# Minibinder design against a bacterial response regulatory domain-containing protein

Target sequence: MSRILVVEDNEGNLELIRVVLEMAGYEVIGASSADVGLLAARKAHPDLILMDMHLPGMDGYEATRIIKGDKELKHIPVIAVTAVTDRTDEERVRACGCEGFIAKPVDTRSLAAQIAEFLKLGGVEPS

Starting binder sequence: NEEEKELSDEDKKKLEEIKEELREKIDEIAEEKEGDKDFVEDLKKVKVEIYKALKKGKKQGLNEDPVFDIAIRELQKFAYRKGWPF

Predicted structure:
């Protein structure tokens, strides 16, 4: 069962994402801030991180840079969740090290499929 | 070549019944409370009803994909109805 860390400060948004991903068969770890998310990533070693980029305090861009600078975490795909609406926003997301993004408002019909595609980026060890 | 899979008339009827039952339950939840402070609590109740619908579909031998699509659509409608940005 793939483990998804979701970093989202809005409790309702976090719970909506959790419900969608749990229905799709993922284990979901929620984090209400970037600091909590970084601790959870180090503890749980998730297979993918879904990062809200517009967090109070440490934002998702900074959190992503920290993840990608950490030898033990940098392999984990980080997918930005944001209201990215133009090429400049997409370039900022890529520049901080995100492997992709999901534009808000999140389409619940496509979210689970998008996560499945992004998980392939993290490498799946053959059995 | 791949075999084409098409929903039978029986499966379509079962799916419609699951959709209508789920919609009814979610509508009841949405009517109990107003305001965004209650959204997470209502969503917990919606989650329970969704899992019941998924389980019912599995017991009836339905493919998981169309039942999942129903649940996701009803969840989105609930969030939108509550005025919740997502």
């Amino acid at each position: 069962m793939s483990r998804i860390l979701v970093v989202e400060d809005n409790e309702g948004n976090l719970e909506l994402i959790r419900v969608v991903l749990e229905m799709a068969g993922y284990e979901v770890i929620g984090a209400s801030s970037a600091d909590v998310g970084l601790l959870a990533a180090r503890k749980a070693h998730p297979d993918l991180i879904l990062m809200d980029m517009h967090l109070p305090g440490m934002d998702g861009y900074e959190a992503t840079r920290i993840i990608k600078g950490d030898k033990e975490l940098k392999h984990i795909p980080v997918i930005a969740v944001t209201a990215v609406t133009d090429r400049t926003d997409e370039e900022r997301v890529r520049a901080c090290g995100c492997e992709g993004f999901i534009a808000k408002p999140v389409d619940t019909r496509s979210l689970a499929a998008q996560i499945a595609e992004f998980l392939k980026l993290g490498g799946v060890e053959p059995s | 070549n791949e075999e084409e899979k098409e929903l039978s008339d029986e499966d379509k009827k079962k799916l419609e019944e699951i959709k209508e039952e789920l919609r009814e339950k979610i509508d009841e939840i949405a009517e109990e409370k107003e305001g965004d402070k209650d959204f997470v609590e209502d969503l917990k109740k919606v989650k329970v009803e969704i899992y019941k619908a998924l389980k019912k579909g599995k017991k009836q031998g339905l493919n998981e994909d169309p039942v999942f699509d129903i649940a996701i659509r009803e969840l989105q409608k609930f969030a939108y109805r509550k005025g919740w940005p997502f």

All structures and outcomes here were predicted rather than measured, and real binding may differ.

## 1. Candidate with Y51M and F86P

Y51M and F86P together were predicted to bind far better. In binder helix 2, Y51 had rested against target M23, while the flexible methionine reached both M23 and E22. Terminal F86 had contacted target N13, L16, I17, V106 and T108, with a backbone hydrogen bond to V106. Proline made no lasting contact, and binder Q76 lost its hydrogen bond to target T108. Binder V40 and K44 gained contact with target E15, so helix 2 may have seated better, although the contacts did not fully explain the gain. This candidate became the running best.

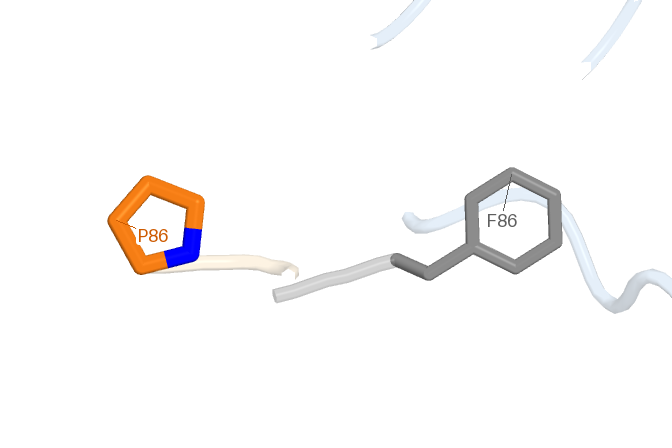
F86P with the old binder laid onto the new pose, the old side chain gray and the new one orange; no target residue (blue in close-ups) is near enough to be drawn. Throughout, dashed lines are the polar contacts of just the one model drawn; a bond that most other predictions lack is treated as absent in the text.

## 2. Candidate with A71V, I72Y and W84L

With A71V, I72Y and W84L, predicted affinity decreased sharply, and no reliable complex emerged. In binder helix 3, A71 had grazed target M23, and I72 had nestled among V20, M23, T108 and R109. Binder loop residue W84 had hydrogen-bonded to target N13. Larger helix residues may have crowded the interface, and leucine could not supply that bond. The edits were dropped.

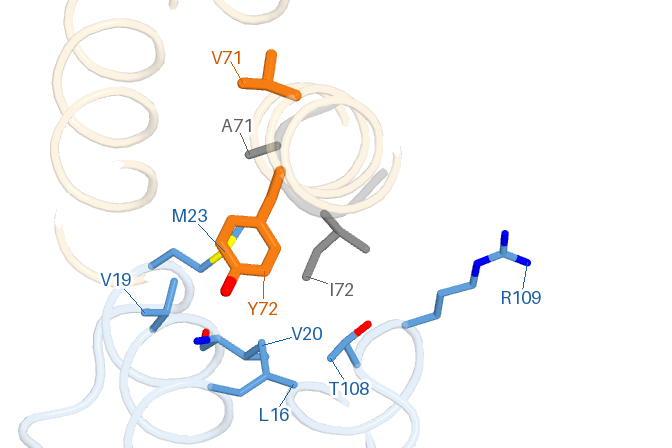
I72Y and A71V laid onto the earlier pose, with target L16, V19, V20, M23, T108 and R109.

## 3. Candidate with I50A, A71Q and L75V

The combination of I50A, A71Q and L75V was predicted to weaken binding greatly. Binder I50 had contacted target M23, and L75 had covered L16 and V19. The new placement was uncertain, but shortening both while adding polar glutamine near M23 plausibly spoiled the hydrophobic fit. None was kept.

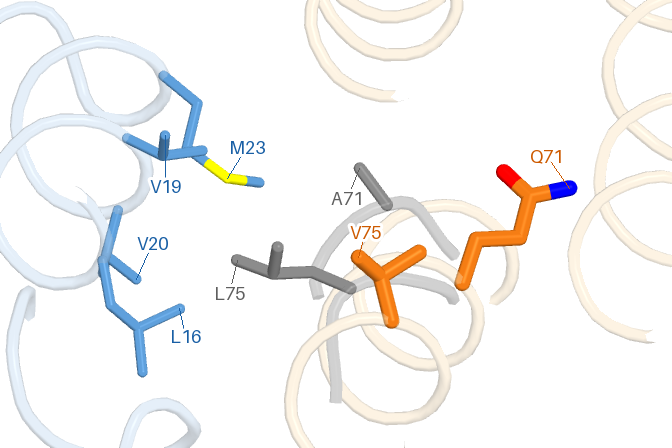
L75V and A71Q laid onto the earlier pose, with target L16, V19, V20 and M23.

## 4. Candidate with A71L and Q76I

A71L with Q76I was predicted to bind much worse. Leucine pressed against target M23, which alanine had only brushed. Binder Q76 had lain against target R109, whereas isoleucine merely skimmed T108, and binder M51 lost target E22. The extra bulk at 71 may have shifted the helices, and isoleucine offered nothing polar to T108 or R109. The running best stood.

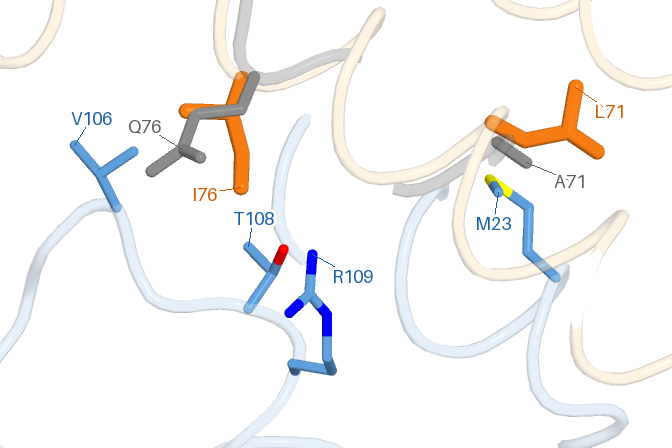
Q76I and A71L with target M23, V106, T108 and R109.

## 5. Candidate with K44Y and L54F

Predicted binding was greatly reduced by K44Y and L54F. In binder helix 2, K44 had lain against target E15 and L54 against M23. The edits removed a positive charge beside a glutamate and added rigid rings, but with no dependable pose, neither could be singled out. Both were discarded.

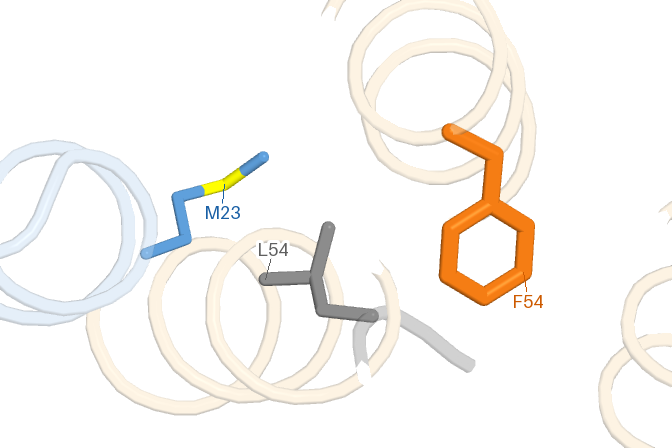
L54F laid onto the earlier pose, with target M23.

## 6. Candidate with V40A, L54Q and Q76D

V40A, L54Q and Q76D were predicted to strengthen binding. Binder A40 kept valine's contacts with target E11 and E15. Q54 still lay against target M23 and added a hydrogen bond to its backbone, which leucine's side chain could not make. Where Q76 had only rested on target R109, D76 formed a salt bridge with it and a hydrogen bond to T108. Binder A71 also settled against target M23. The new polar pairings probably helped, though no edit was tested alone. All three were carried forward in the new running best.

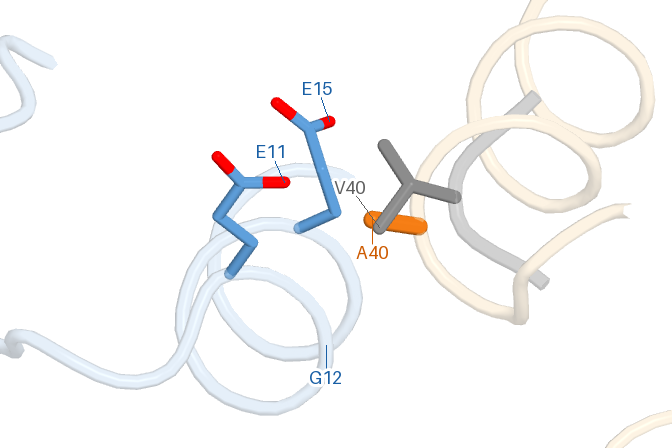
V40A with target E11, G12 and E15.

## 7. Candidate with K44R, Q54V and I72V

K44R, Q54V and I72V were predicted to be very damaging, leaving no credible binding pose. Arginine preserved the positive charge beside target E15. However, valine at binder position 54 could not replace glutamine's hydrogen bond to target M23, and at 72 it offered less surface to V20, M23, T108 and R109. The running best was retained.

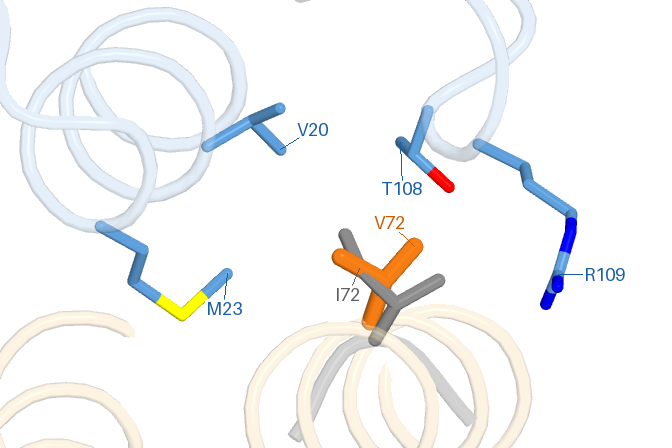
I72V with target V20, M23, T108 and R109.

## 8. Candidate with V46A and P85H

Predicted affinity fell steeply with V46A and P85H. Binder position 46 made no lasting target contact either way. In the terminal loop, P85 had leaned on target P105, but histidine did not, and binder M51 lost target M23. Proline may have held the loop in shape, or V46 may have supported the binder's own fold. Neither edit was kept.

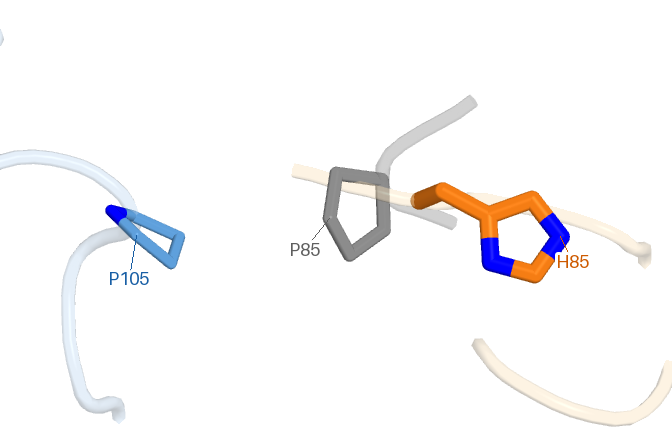
P85H with target P105.

## 9. Candidate with Q54V and W84Y

The Q54V and W84Y candidate was predicted to bind far worse. Valine lost both the packing and the hydrogen bond to target M23. Tyrosine still touched target G12 and N13 but gave up tryptophan's contact with N10 and its hydrogen bond to N13. Binder K44 and M51 also lost target E15 and E22, respectively, suggesting a looser helix 2. The edits were dropped.

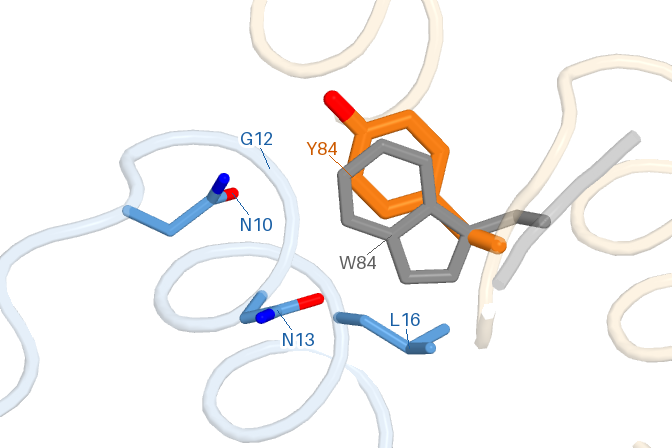
W84Y with target N10, G12, N13 and L16.

## 10. Candidate with I72A and L75A

I72A and L75A greatly reduced predicted binding, and the binder could not be placed reliably. These helix 3 side chains had together covered target L16, V19, V20 and M23, with I72 also reaching T108 and R109. Alanines were probably too short to bury this largely hydrophobic patch. The running best was unchanged.

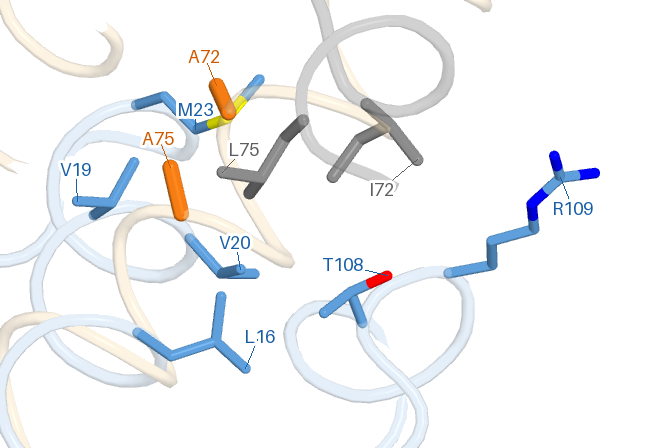
I72A and L75A laid onto the earlier pose, with target L16, V19, V20, M23, T108 and R109.

## 11. Candidate with K47E, I72F and D76T

A large decrease in predicted affinity followed K47E, I72F and D76T. Binder K47 had formed a salt bridge with target E22, and glutamate instead put like charges together. F72 retained only target T108 among isoleucine's partners. T76 lost the salt bridge to target R109 and the hydrogen bond to T108. Binder W84 gained target L16, P105 and V106, apparently without making up for these losses. None was carried forward.

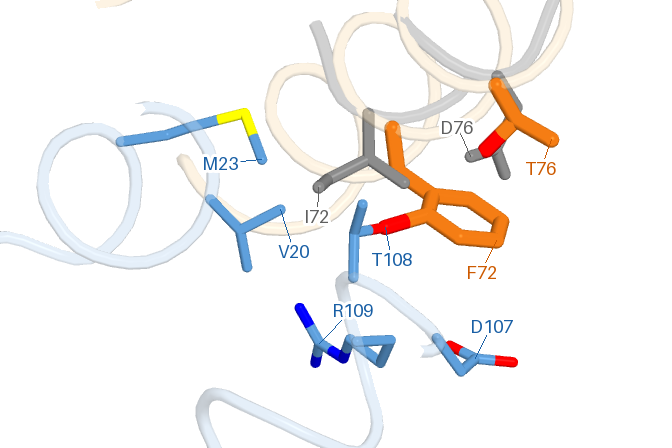
I72F and D76T with target V20, M23, D107, T108 and R109.

## 12. Candidate with L75Q and P85G

L75Q and P85G were predicted to weaken binding severely, and no trustworthy pose was found. Glutamine brought a polar amide to the binder position that had covered nonpolar target L16 and V19. Glycine removed the ring that had met target P105 and probably loosened the binder's tail. Both were set aside.

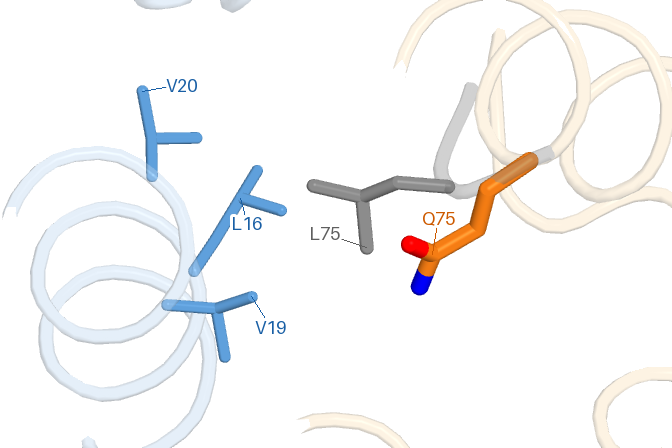
L75Q laid onto the earlier pose, with target L16, V19 and V20.

## 13. Candidate with F39M, I72V and W84Y

With F39M, I72V and W84Y, predicted binding was much reduced and the placement became uncertain. Binder F39 and W84 had both lain against target G12, whose lack of a side chain can let rings approach closely. Replacing them while trimming I72 beside target V20 and M23 may have loosened several parts of the interface at once. The running best stayed.

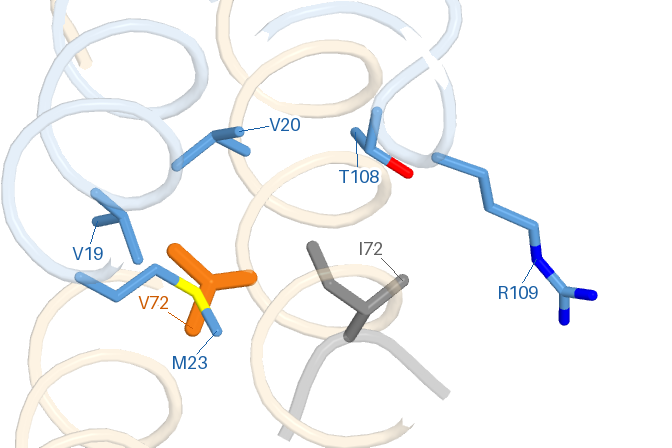
I72V laid onto the earlier pose, with target V19, V20, M23, T108 and R109.

## 14. Candidate with F68A and A71P

F68A with A71P was predicted to be highly damaging, giving no reliable complex. Binder F68 had covered target M23 and A24, and A71 had sat against M23. Alanine removed the aromatic surface, while proline, lacking a backbone NH, may have disrupted helix 3. Neither was kept.

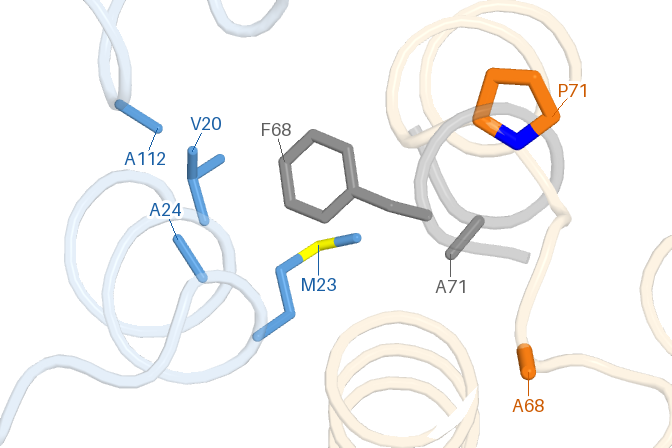
F68A and A71P laid onto the earlier pose, with target V20, M23, A24 and A112.

## 15. Candidate with L75F and P85G

L75F and P85G were predicted to bind worse. Phenylalanine kept leucine's contacts with target L16 and V19 and added V20, M23 and T108, while glycine only grazed P105. Binder W84 gained a hydrogen bond to the target V106 backbone, but M51 lost target M23 and I72 lost R109. The setback was milder than with L75Q and P85G, suggesting that position 75 suited a hydrophobic residue better than a polar one. The edits were dropped.

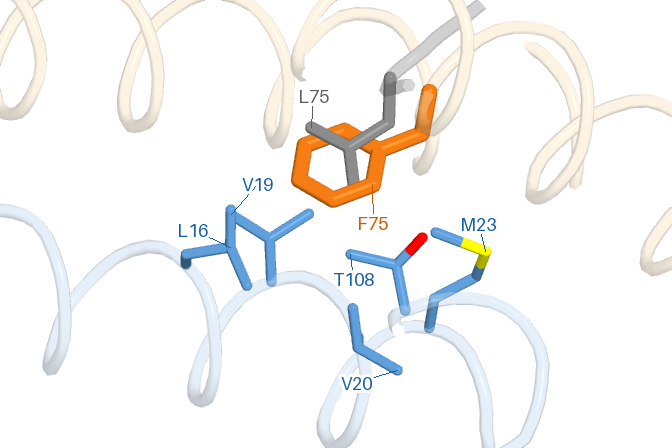
L75F with target L16, V19, V20, M23 and T108.

## 16. Candidate with K19R, Q54V and N63D

Predicted affinity decreased with K19R, Q54V and N63D. Binder positions 19, in helix 1, and 63, in a loop, had no lasting target contact before or after. V54 hardly reached target M23 and lacked glutamine's hydrogen bond, making it the likeliest cause, though indirect effects remained possible. The running best stood.

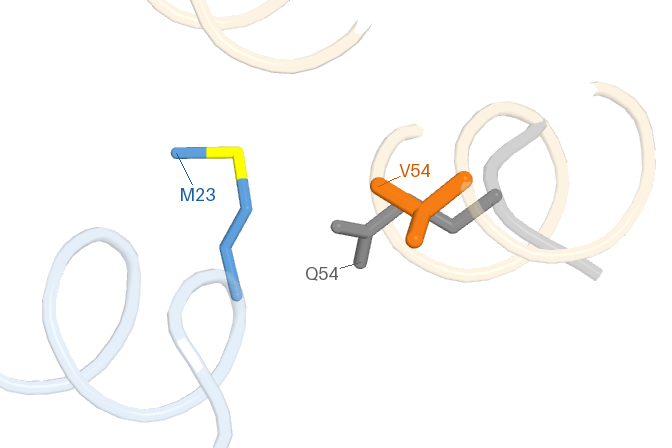
Q54V with target M23.

## 17. Candidate with E17A, K44R and N63D

E17A, K44R and N63D were predicted to be tolerated, with binding about unchanged. Binder positions 17 and 63 stayed clear of the target. R44 kept lysine's contact with target E15 and added salt bridges to E11 and E15. Meanwhile, binder W84 traded its packing on target N10, G12 and N13 for L16 and P105. That shift may have offset the new bridges, or they may have been worth little. The edits were not adopted.

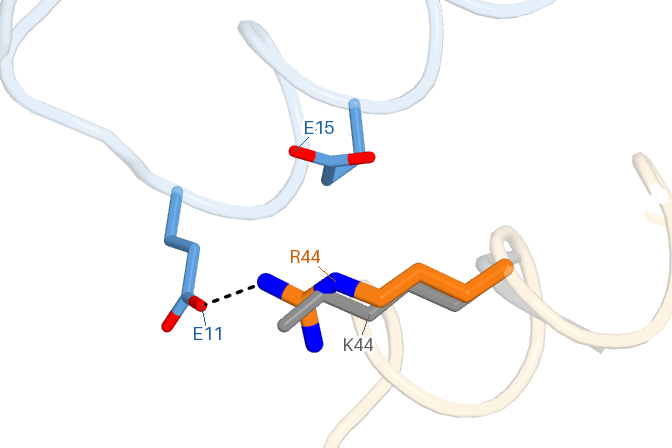
K44R with target E11 and E15.

## 18. Candidate with K47R, F68Y and A71S

K47R, F68Y and A71S were predicted to weaken binding. R47 kept the contact with target V19 and the salt bridge to E22, and Y68 still covered M23 and A24. However, S71 only brushed target M23, and binder M51 lost it. The added hydroxyls may have suited this nonpolar patch poorly. None was kept.

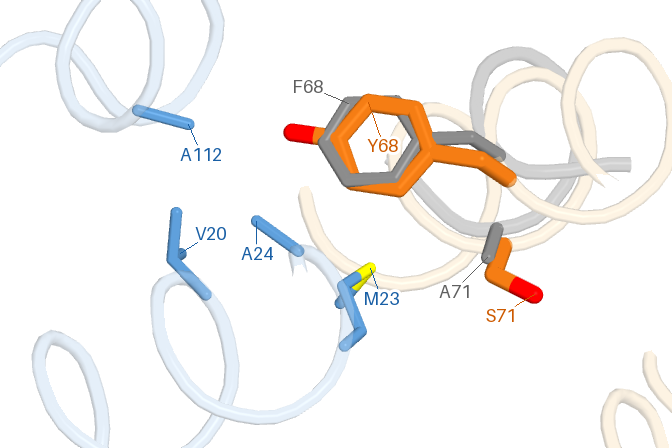
F68Y and A71S with target V20, M23, A24 and A112.

## Final design and what the predictions favored

Candidate 6 was the best overall. It carried V40A, Y51M, L54Q, Q76D and F86P, and was predicted, with a confidently modelled interface, to bind far better than the start.

Final binder sequence: NEEEKELSDEDKKKLEEIKEELREKIDEIAEEKEGDKDFAEDLKKVKVEIMKAQKKGKKQGLNEDPVFDIAIRELDKFAYRKGWPP

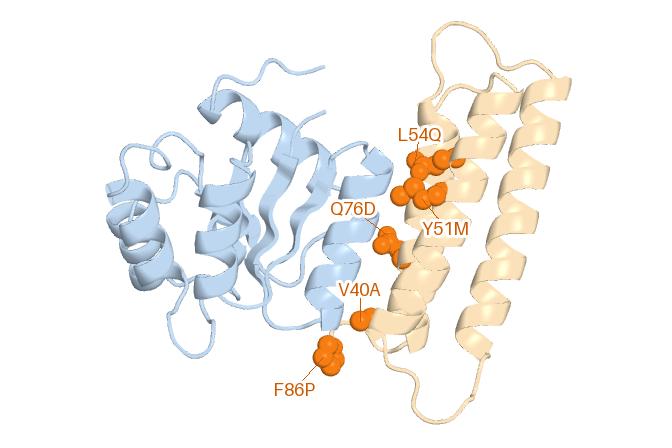
The final complex, with the target pale blue, the binder pale orange and side chains that differ from the start as orange spheres.

The predictions favored close hydrophobic cover of target L16, V19, V20, M23 and A24, supplied by binder L43, I50, M51, F68, I72 and L75, with a small alanine at 71. Around it, they favored a positive residue at binder 47 for target E22, aspartate at 76 for T108 and R109, and glutamine at 54 for the M23 backbone. Lysine or arginine appeared acceptable at 44, near target E15. Binder F39 and W84 supplied rings near target G12, and P85 met P105.

Edits always came in groups, so individual preferences remained inferences. The predictions argued against shrinking or enlarging I72, shortening L75 or making it polar, replacing A71, W84 or P85, putting valine at 54, and reversing the charge at 47. Extra contacts alone did not ensure better predicted binding.